Side-chain swaps in a minibinder against YraA

Our target was the putative cysteine protease YraA: MQWRTYDDAGPDGPDPQEDLVSNDLTGKRVAFLVAQSGVEQPELTQPWQAIEDAGAEAVLIAPQAGKVQAFESDVNEAGSFEATLALGDADAATFDAVVLPGGTTNADALRVEEDAVAFLTEHIDAGKPVAVICHGPWTLVETGRLEGKTLTSFPSLQTDLRNAGATWVDEEAHTCPSGGWTLVSSRNPGDLDAFCEAAVAAFA

Our starting design was this 80-residue minibinder: QQQPQPLTEAQRKALDQASVRLYKKYPEAAEEYNRRYNALKAQFKQGKLPNDRKSRLARRRRLLREFIPEYEARQRRRQQ

Predicted complex (target, then binder):
């Protein structure tokens, strides 16, 4: 698509206020919480890039520091990434936002990590935002903080989320401000463009 | 006689940023840290140390605070 420069813009040029809206995360620290294996690679890497492009520090946090094994479509081994902070060393108070990528085995393993659930619960109780995609909401179920929230997810989680007290919707991206904390949610890798846009806006 | 004061939020942030820098520079440090951390976790599970969340965090932060400069100093000596 065509680019416009200020020299081409004339009197109808871009609205400067729209250029200044909420795409700046400079000074923010964003926690990416994952298990040691199973994260859906594009649901980690695309939001990571979007967060860094907006100026934030992204930190990969896993049960142990070191290698995190990613997958594509749950079963195809993909790249590996380095967690630079262990969950047991992480302090929710030092982060401004959390991203929960999906991956079926990732979310299933993460939801039983006591330190992950404690991190999320402390983060949420401080009123700070979360962005979650695909199977990632399983870990939020464990916090007990989904009562009254509205979210989307991978469709197979619907009953779990309703049993946790939430309303499930079928949307590409959903932003829920209720209960004093903002929750951005999406369904699968096809939603990642909308997910990243909504997450950056919510984290600003 | 006095107990060390709890770290401020800024000091805790600096500590985890130091962890991030350490592992980016020396990824292999994680294996050594993980061994020490797992030994500490076992003491909590065995009842040898207070196992409330505040006590666990304080002990883990102490371990990390000691580990980072120790490891960095060792690596500087090996590079000389």
């Amino acid at each position: 698509m065509q680019w416009r420069t200020y020299d081409d813009a004339g009197p109808d040029g871009p609205d400067p206020q729209e250029d200044l809206v909420s795409n700046d995360l400079t000074g923010k620290r964003v926690a990416f919480l994952v298990a040691q294996s199973g994260v859906e690679q594009p649901e980690l890497t695309q939001p990571w890039q979007a967060i860094e492009d907006a100026g934030a520090e992204a930190v990969l946090i896993a049960p142990q520091a070191g290698k995190v094994q990613a997958f594509e479509s749950d079963v195809n081994e993909a790249g590996s990434f380095e967690a630079t902070l262990a969950l047991g060393d992480a302090d929710a108070a030092t982060f401004d936002a959390v991203v929960l990528p999906g991956g079926t085995t990732n979310a299933d393993a993460l939801r039983v990590e006591e330190d992950a659930v404690a991190f999320l619960t402390e983060h949420i109780d401080a009123g700070k935002p979360v962005a979650v995609i695909c199977h990632g909401p399983w870990t939020l179920v464990e916090t007990g903080r989904l009562e009254g929230k509205t979210l989307t997810s991978f469709p197979s989680l619907q009953t779990d989320l309703r049993n946790a007290g939430a309303t499930w919707v079928d949307e590409e991206a959903h932003t829920c401000p209720s209960g004093g904390w903002t929750l951005v949610s999406s369904r699968n890798p096809g939603d990642l463009d909308a997910f990243c846009e909504a997450a950056v806006a919510a984290f600003a | 006689q006095q107990q060390p004061q709890p770290l401020t939020e800024a000091q805790r942030k600096a500590l985890d940023q130091a962890s991030v820098r350490l592992y980016k520079k020396y990824p292999e440090a994680a294996e050594e840290y993980n061994r020490r951390y797992n030994a500490l976790k076992a003491q909590f599970k065995q009842g040898k140390l207070p196992n409330d969340r505040k006590s666990r965090l304080a002990r883990r932060r102490r371990l990390l605070r000691e580990f980072i400069p120790e490891y960095e100093a060792r690596q500087r000596r090996r590079q000389q």

Let us begin with the site. Three binder helices lay across a largely acidic surface. Helix 1 faced target Arg29, Thr84, Asp91 and Thr94, helix 2 ran from target Gln64 and Ala65 toward Asp89, and helix 3 reached from target Asp89 to Glu114, Asp115 and Glu122.

All structures and effects here were computed, not determined by experiment. Each step made one or two swaps in the template, meaning the best design up to that point.

Step 1. We began in helix 3 with R61H, where binder Arg61 had formed a salt bridge with target Asp91. The result was a large predicted gain, and this variant became the template. His61 rested on target Asp89 and hydrogen-bonded to its backbone, while binder Tyr37 and Asn38 picked up contacts with target Ala86 and Gln64, respectively. The shorter side chain may have let helix 2 settle more closely.

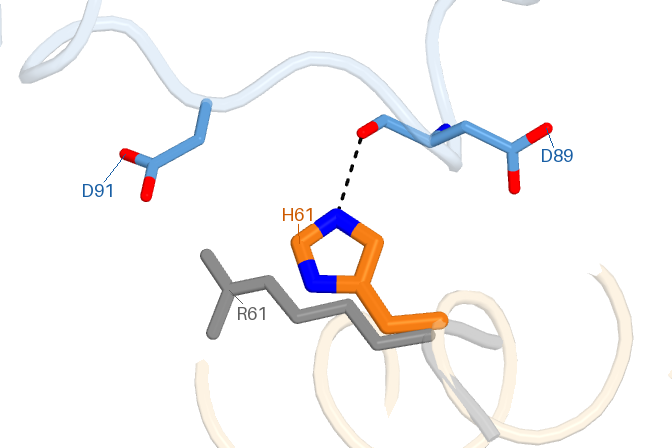
R61H near target Asp89 and Asp91, with the old side chain gray, the new one orange and target residues blue. Dashes in these pictures mark polar contacts in a single prediction; a bond that most other predictions lack is treated as absent in the text.

Step 2. Next door, R60N replaced an arginine that lay against target Gly88 and paired with Asp115. This brought another large predicted gain and was carried forward. Asn60 stayed against target Gly88 and hydrogen-bonded to its backbone, suggesting that a compact polar group suited this spot better than a long, charged one.

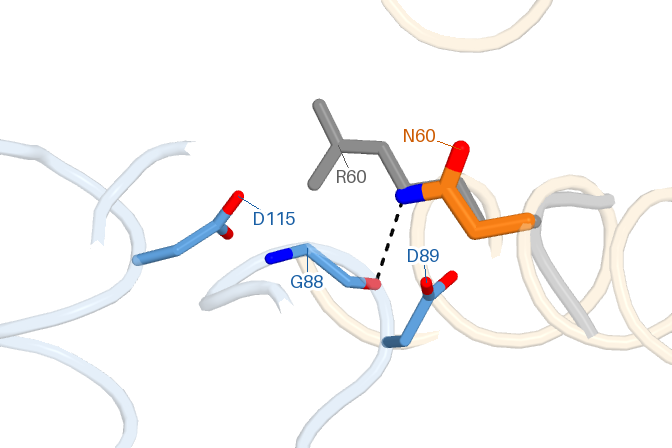
R60N beside target Gly88, Asp89 and Asp115.

Step 3. Still in helix 3, R53I removed an arginine that formed salt bridges with target Asp115 and Glu122, touched Ala118 and bonded to the Ala90 backbone. The swap was predicted to be strongly deleterious and was dropped. The variant could not be placed reliably on the target, so its contacts were uncertain. Presumably, isoleucine could not replace those polar interactions.

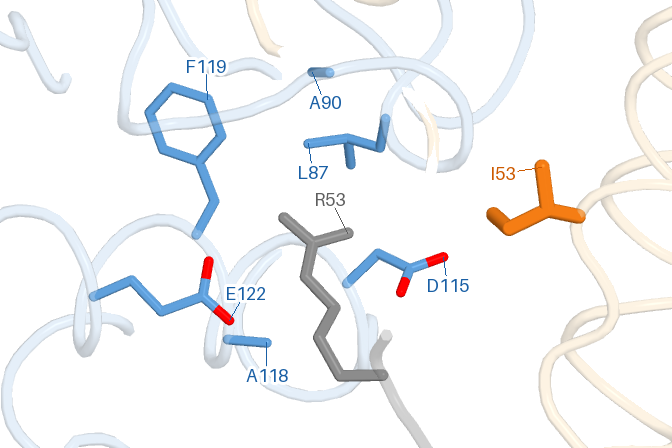
R53I, overlaid on the earlier design's pose, near target Ala90, Asp115, Ala118 and Glu122.

Step 4. One turn along, L57I altered a leucine resting on target Asp89 and Asp91. Predicted affinity hardly moved, and the template stood. Ile57 only grazed target Gly88 and Ala90, so the leucine's packing probably contributed little.

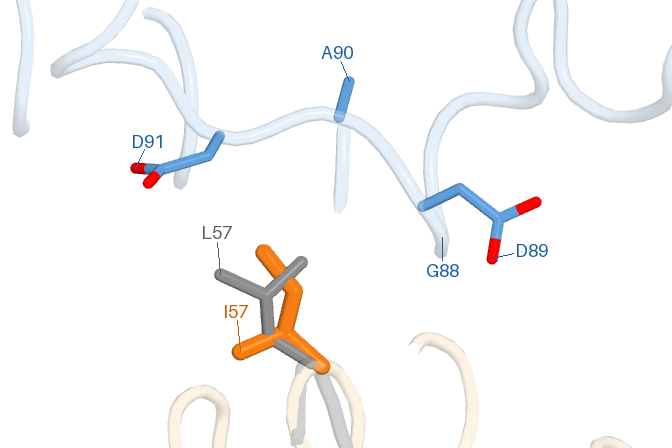
L57I along target residues Gly88 to Asp91.

Step 5. L57K put a positive charge in place of that same leucine, beside the same aspartates. This too was predicted to be neutral, and leucine stayed. Lys57 brushed target Gly88 and Ala90 without forming a salt bridge, while binder Lys13 lost touch with target Arg29 and binder Arg53 lost its backbone bond. Simply placing a charge near acids was apparently insufficient.

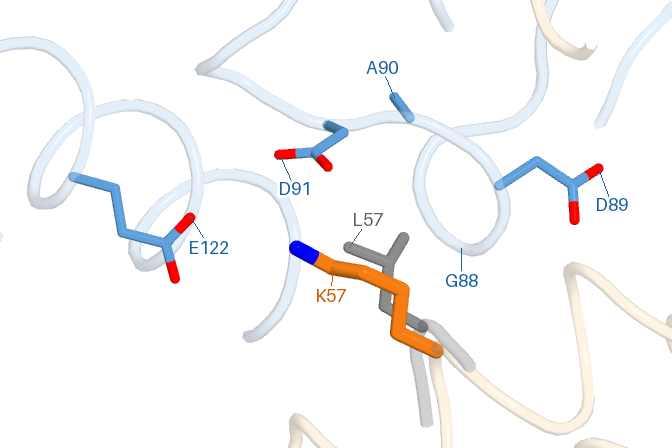
L57K near target Gly88, Asp89, Ala90, Asp91 and Glu122.

Step 6. In helix 1, R12S/Y23F replaced an arginine paired with target Asp91 and a tyrosine lying on target Ala65 and Thr84. Together, the swaps were expected to enhance affinity, and both entered the template. Ser12 hydrogen-bonded to target Asp91, and Phe23 preserved the ring's packing. Elsewhere, binder Arg53 gained packing against target Asp115, and binder Tyr33 lost packing against target Asp89. Neither swap was tested alone, so we could not divide the credit.

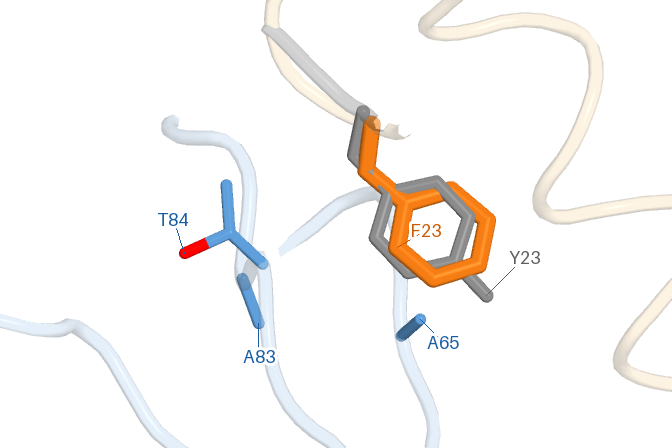
Y23F beside target Ala65, Ala83 and Thr84.

Step 7. S19A/A30T changed a helix 1 serine bonded to the target Thr84 backbone and a helix 2 alanine touching target Ala65. There was no appreciable predicted change, and neither was kept. Ala19 lost the hydrogen bond, whereas Thr30 covered both target Ala65 and Gly66. The effects may have been small or may have cancelled.

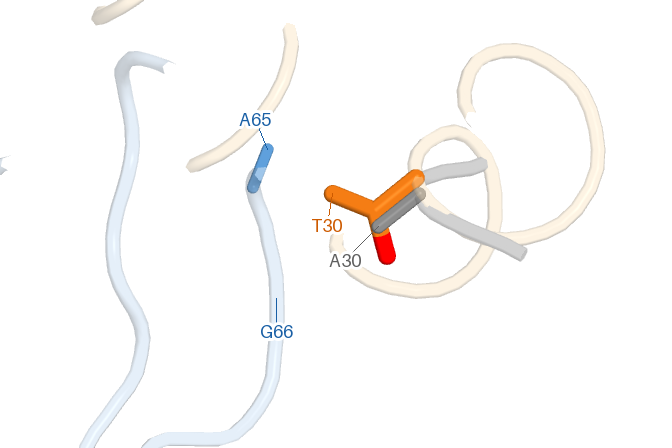
A30T beside target Ala65 and Gly66.

Step 8. What about the hydroxyl of binder Ser12, which bonded to target Asp91? S12A removed it. The swap was predicted to be neutral, leaving serine in the template. Ala12 still touched the aspartate, so that hydrogen bond appeared dispensable.

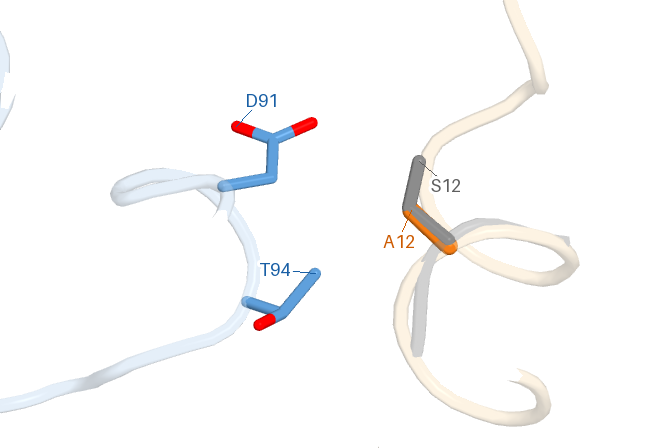
S12A near target Asp91 and Thr94.

Step 9. Y37Q/H61Q spanned helices 2 and 3. Binder Tyr37 had bonded to the backbones of target Pro63 and Gly88 and lain against Gln64 and Ala86, while binder His61 held the target Asp89 backbone. Expected affinity stayed about level, and the template was retained. Gln37 hydrogen-bonded to target Asp89, but Gln61 made only glancing contact. The contacts did not readily explain why so much could be given up.

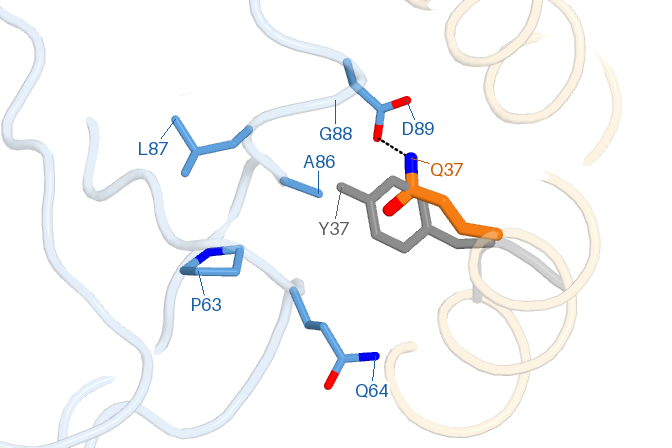
Y37Q among target Pro63, Gln64, Ala86, Gly88 and Asp89.

Step 10. Back in helix 1, K13Y replaced a lysine lying against target Arg29 and Thr94. Neither a gain nor a loss was predicted, so lysine remained. Tyr13 touched the same partners, which suggested that charge mattered little here.

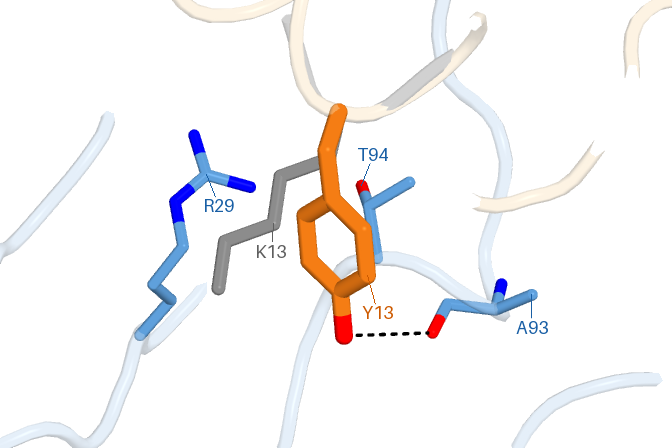
K13Y near target Arg29, Ala93 and Thr94.

Step 11. With S19L we returned to the serine bonded to the target Thr84 backbone. This swap was expected to reduce affinity and was discarded. Leu19 merely skimmed target Thr84, Leu85 and Asp89, and binder Val20 lost contact with target Val59. The alanine variant had lost both the bond and that contact without a net penalty, so bulk was the likelier problem, although alanine came with a second swap.

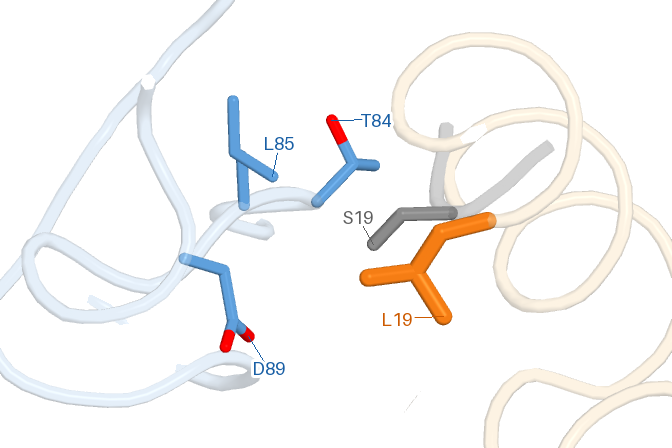
S19L beside target Thr84, Leu85 and Asp89.

Step 12. A30S added a hydroxyl to the helix 2 alanine facing target Ala65. The prediction was essentially unchanged, and alanine stayed. Ser30 made the same contact, with no evident partner for its hydroxyl.

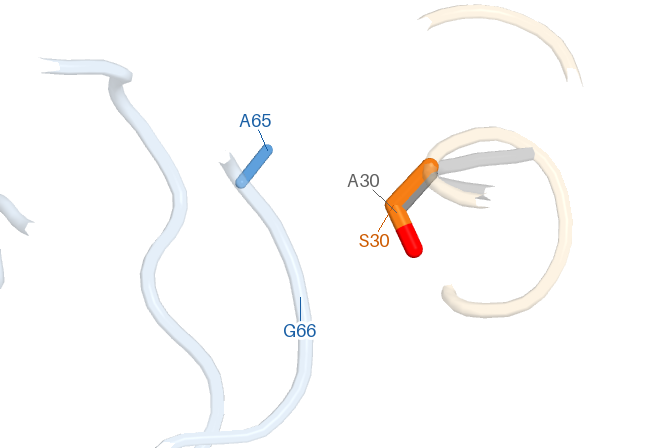
A30S next to target Ala65 and Gly66.

Step 13. Q17T shortened a helix 1 glutamine that, in this template, only brushed target Arg29 and Glu57. It was predicted to be neutral and was not adopted. Thr17 scarcely reached target Arg29, consistent with a peripheral position.

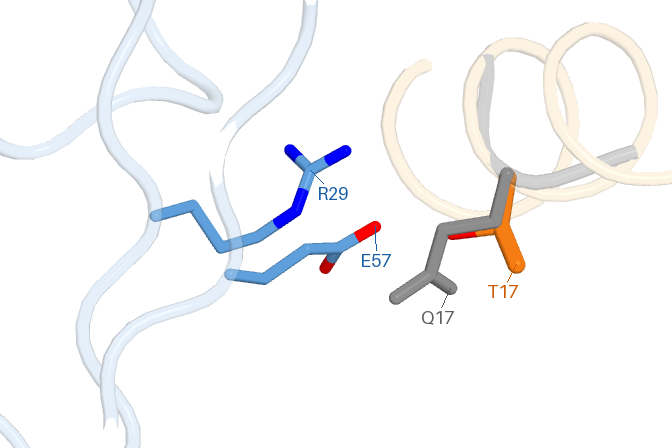
Q17T near target Arg29 and Glu57.

Step 14. In helix 2, K41M took the charge from a lysine paired with target Glu113. Modelled affinity held steady, as did the template. Met41 lost the salt bridge and only grazed target Asp115. Perhaps water competed well for those charges, leaving the pair worth little.

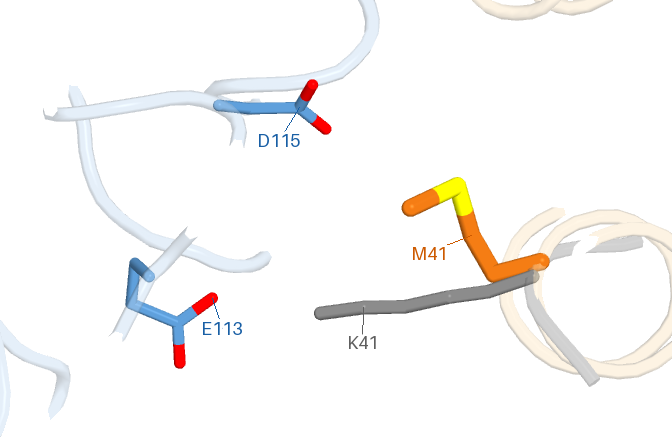
K41M near target Glu113 and Asp115.

Step 15. Then came D16E/N60Y. In helix 1, binder Asp16 had paired with target Arg29, touched Leu85 and bonded to Thr94, while binder Asn60 bonded to the target Gly88 backbone. The combination was predicted to be neutral and was set aside. Glu16 kept those partners and added target Phe95 and the Asp91 backbone. Tyr60 lay on target Gly88 and Asp89 without the hydrogen bond, so one swap possibly offset the other.

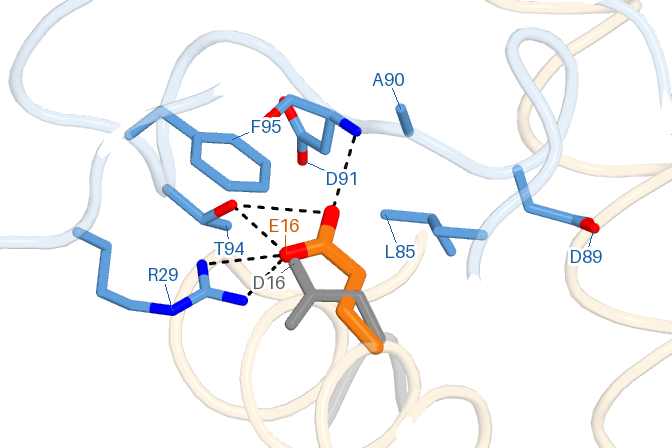
D16E among target Arg29, Leu85, Asp91, Thr94 and Phe95.

Step 16. D16E/Y37K repeated the swap beside target Arg29 and replaced the tyrosine spanning target Pro63 and Gly88. Again, little change in affinity was expected, and the template stood. Glu16 made the same extended contacts, and Lys37 formed a salt bridge with target Asp89, while binder Val20, Lys41 and Arg53 each gave up some contact. The glutamate's own effect remained unresolved.

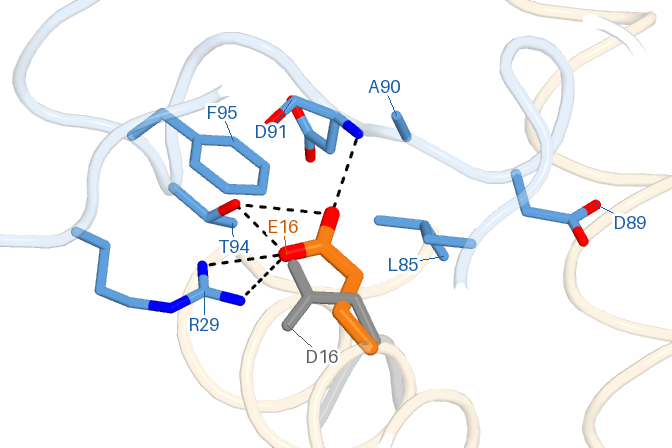
D16E with target Arg29, Leu85, Asp91, Thr94 and Phe95 around it.

Step 17. Y33N shortened a helix 2 tyrosine that hydrogen-bonded to target Asp89. The outcome was a predicted loss, so tyrosine was retained. Asn33 found no stable partner, and binder Tyr37 lost its contacts with target Pro63, Gln64 and Ala86, although binder Asn34 gained a bond to target Gln64. Since Tyr37 had been replaceable in paired swaps, the likelier cause was the missing reach or structural support of Tyr33 itself.

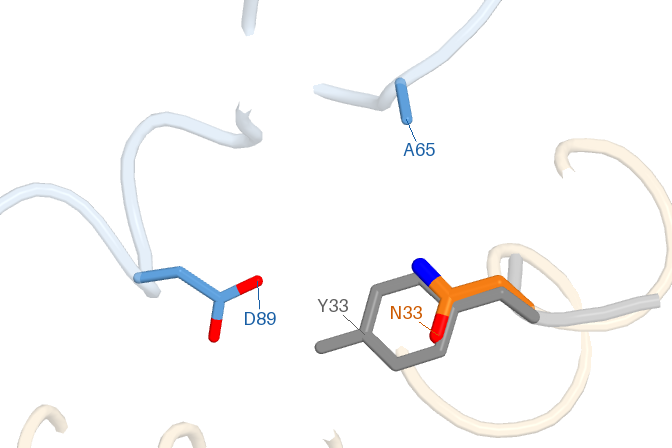
Y33N near target Ala65 and Asp89.

The best design overall was the template from step 6, carrying R12S/Y23F/R60N/R61H. It had a confidently modelled interface and a large predicted gain over the start.

Its sequence was: QQQPQPLTEAQSKALDQASVRLFKKYPEAAEEYNRRYNALKAQFKQGKLPNDRKSRLARNHRLLREFIPEYEARQRRRQQ

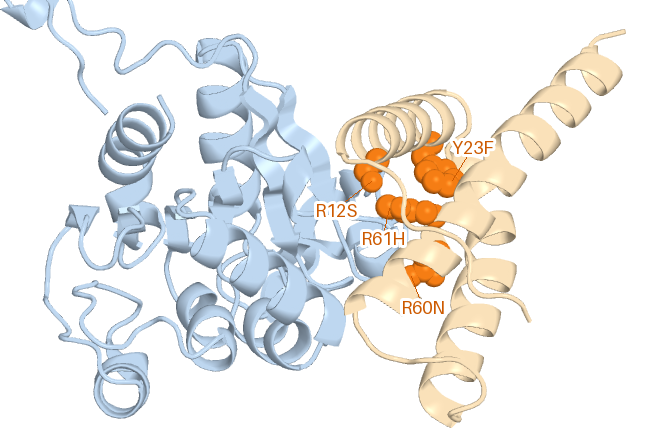
The final complex, with the target pale blue, the binder pale orange and side chains that differ from the start as orange spheres.

So what did this target want from a binder? Despite its acidity, the predictions favored asparagine at binder position 60 and histidine at 61 over arginines, with hydrogen bonds to the backbone of target Gly88 and Asp89, although both positions tolerated alternatives in paired swaps. They favored keeping binder Arg53 by target Asp115, binder Tyr33 within reach of target Asp89, and a small residue at binder position 19 beside target Thr84. Binder Ser12 and Phe23 were favored as a pair, and an acid at position 16 faced target Arg29 throughout, though its removal was never tested.

Binder positions 13, 17, 30, 41 and 57 tolerated the alternatives tried, as did 37 in paired swaps. The changes the predictions argued against were a short hydrophobic side chain at 53, a bulky one at 19 and a short polar one at 33.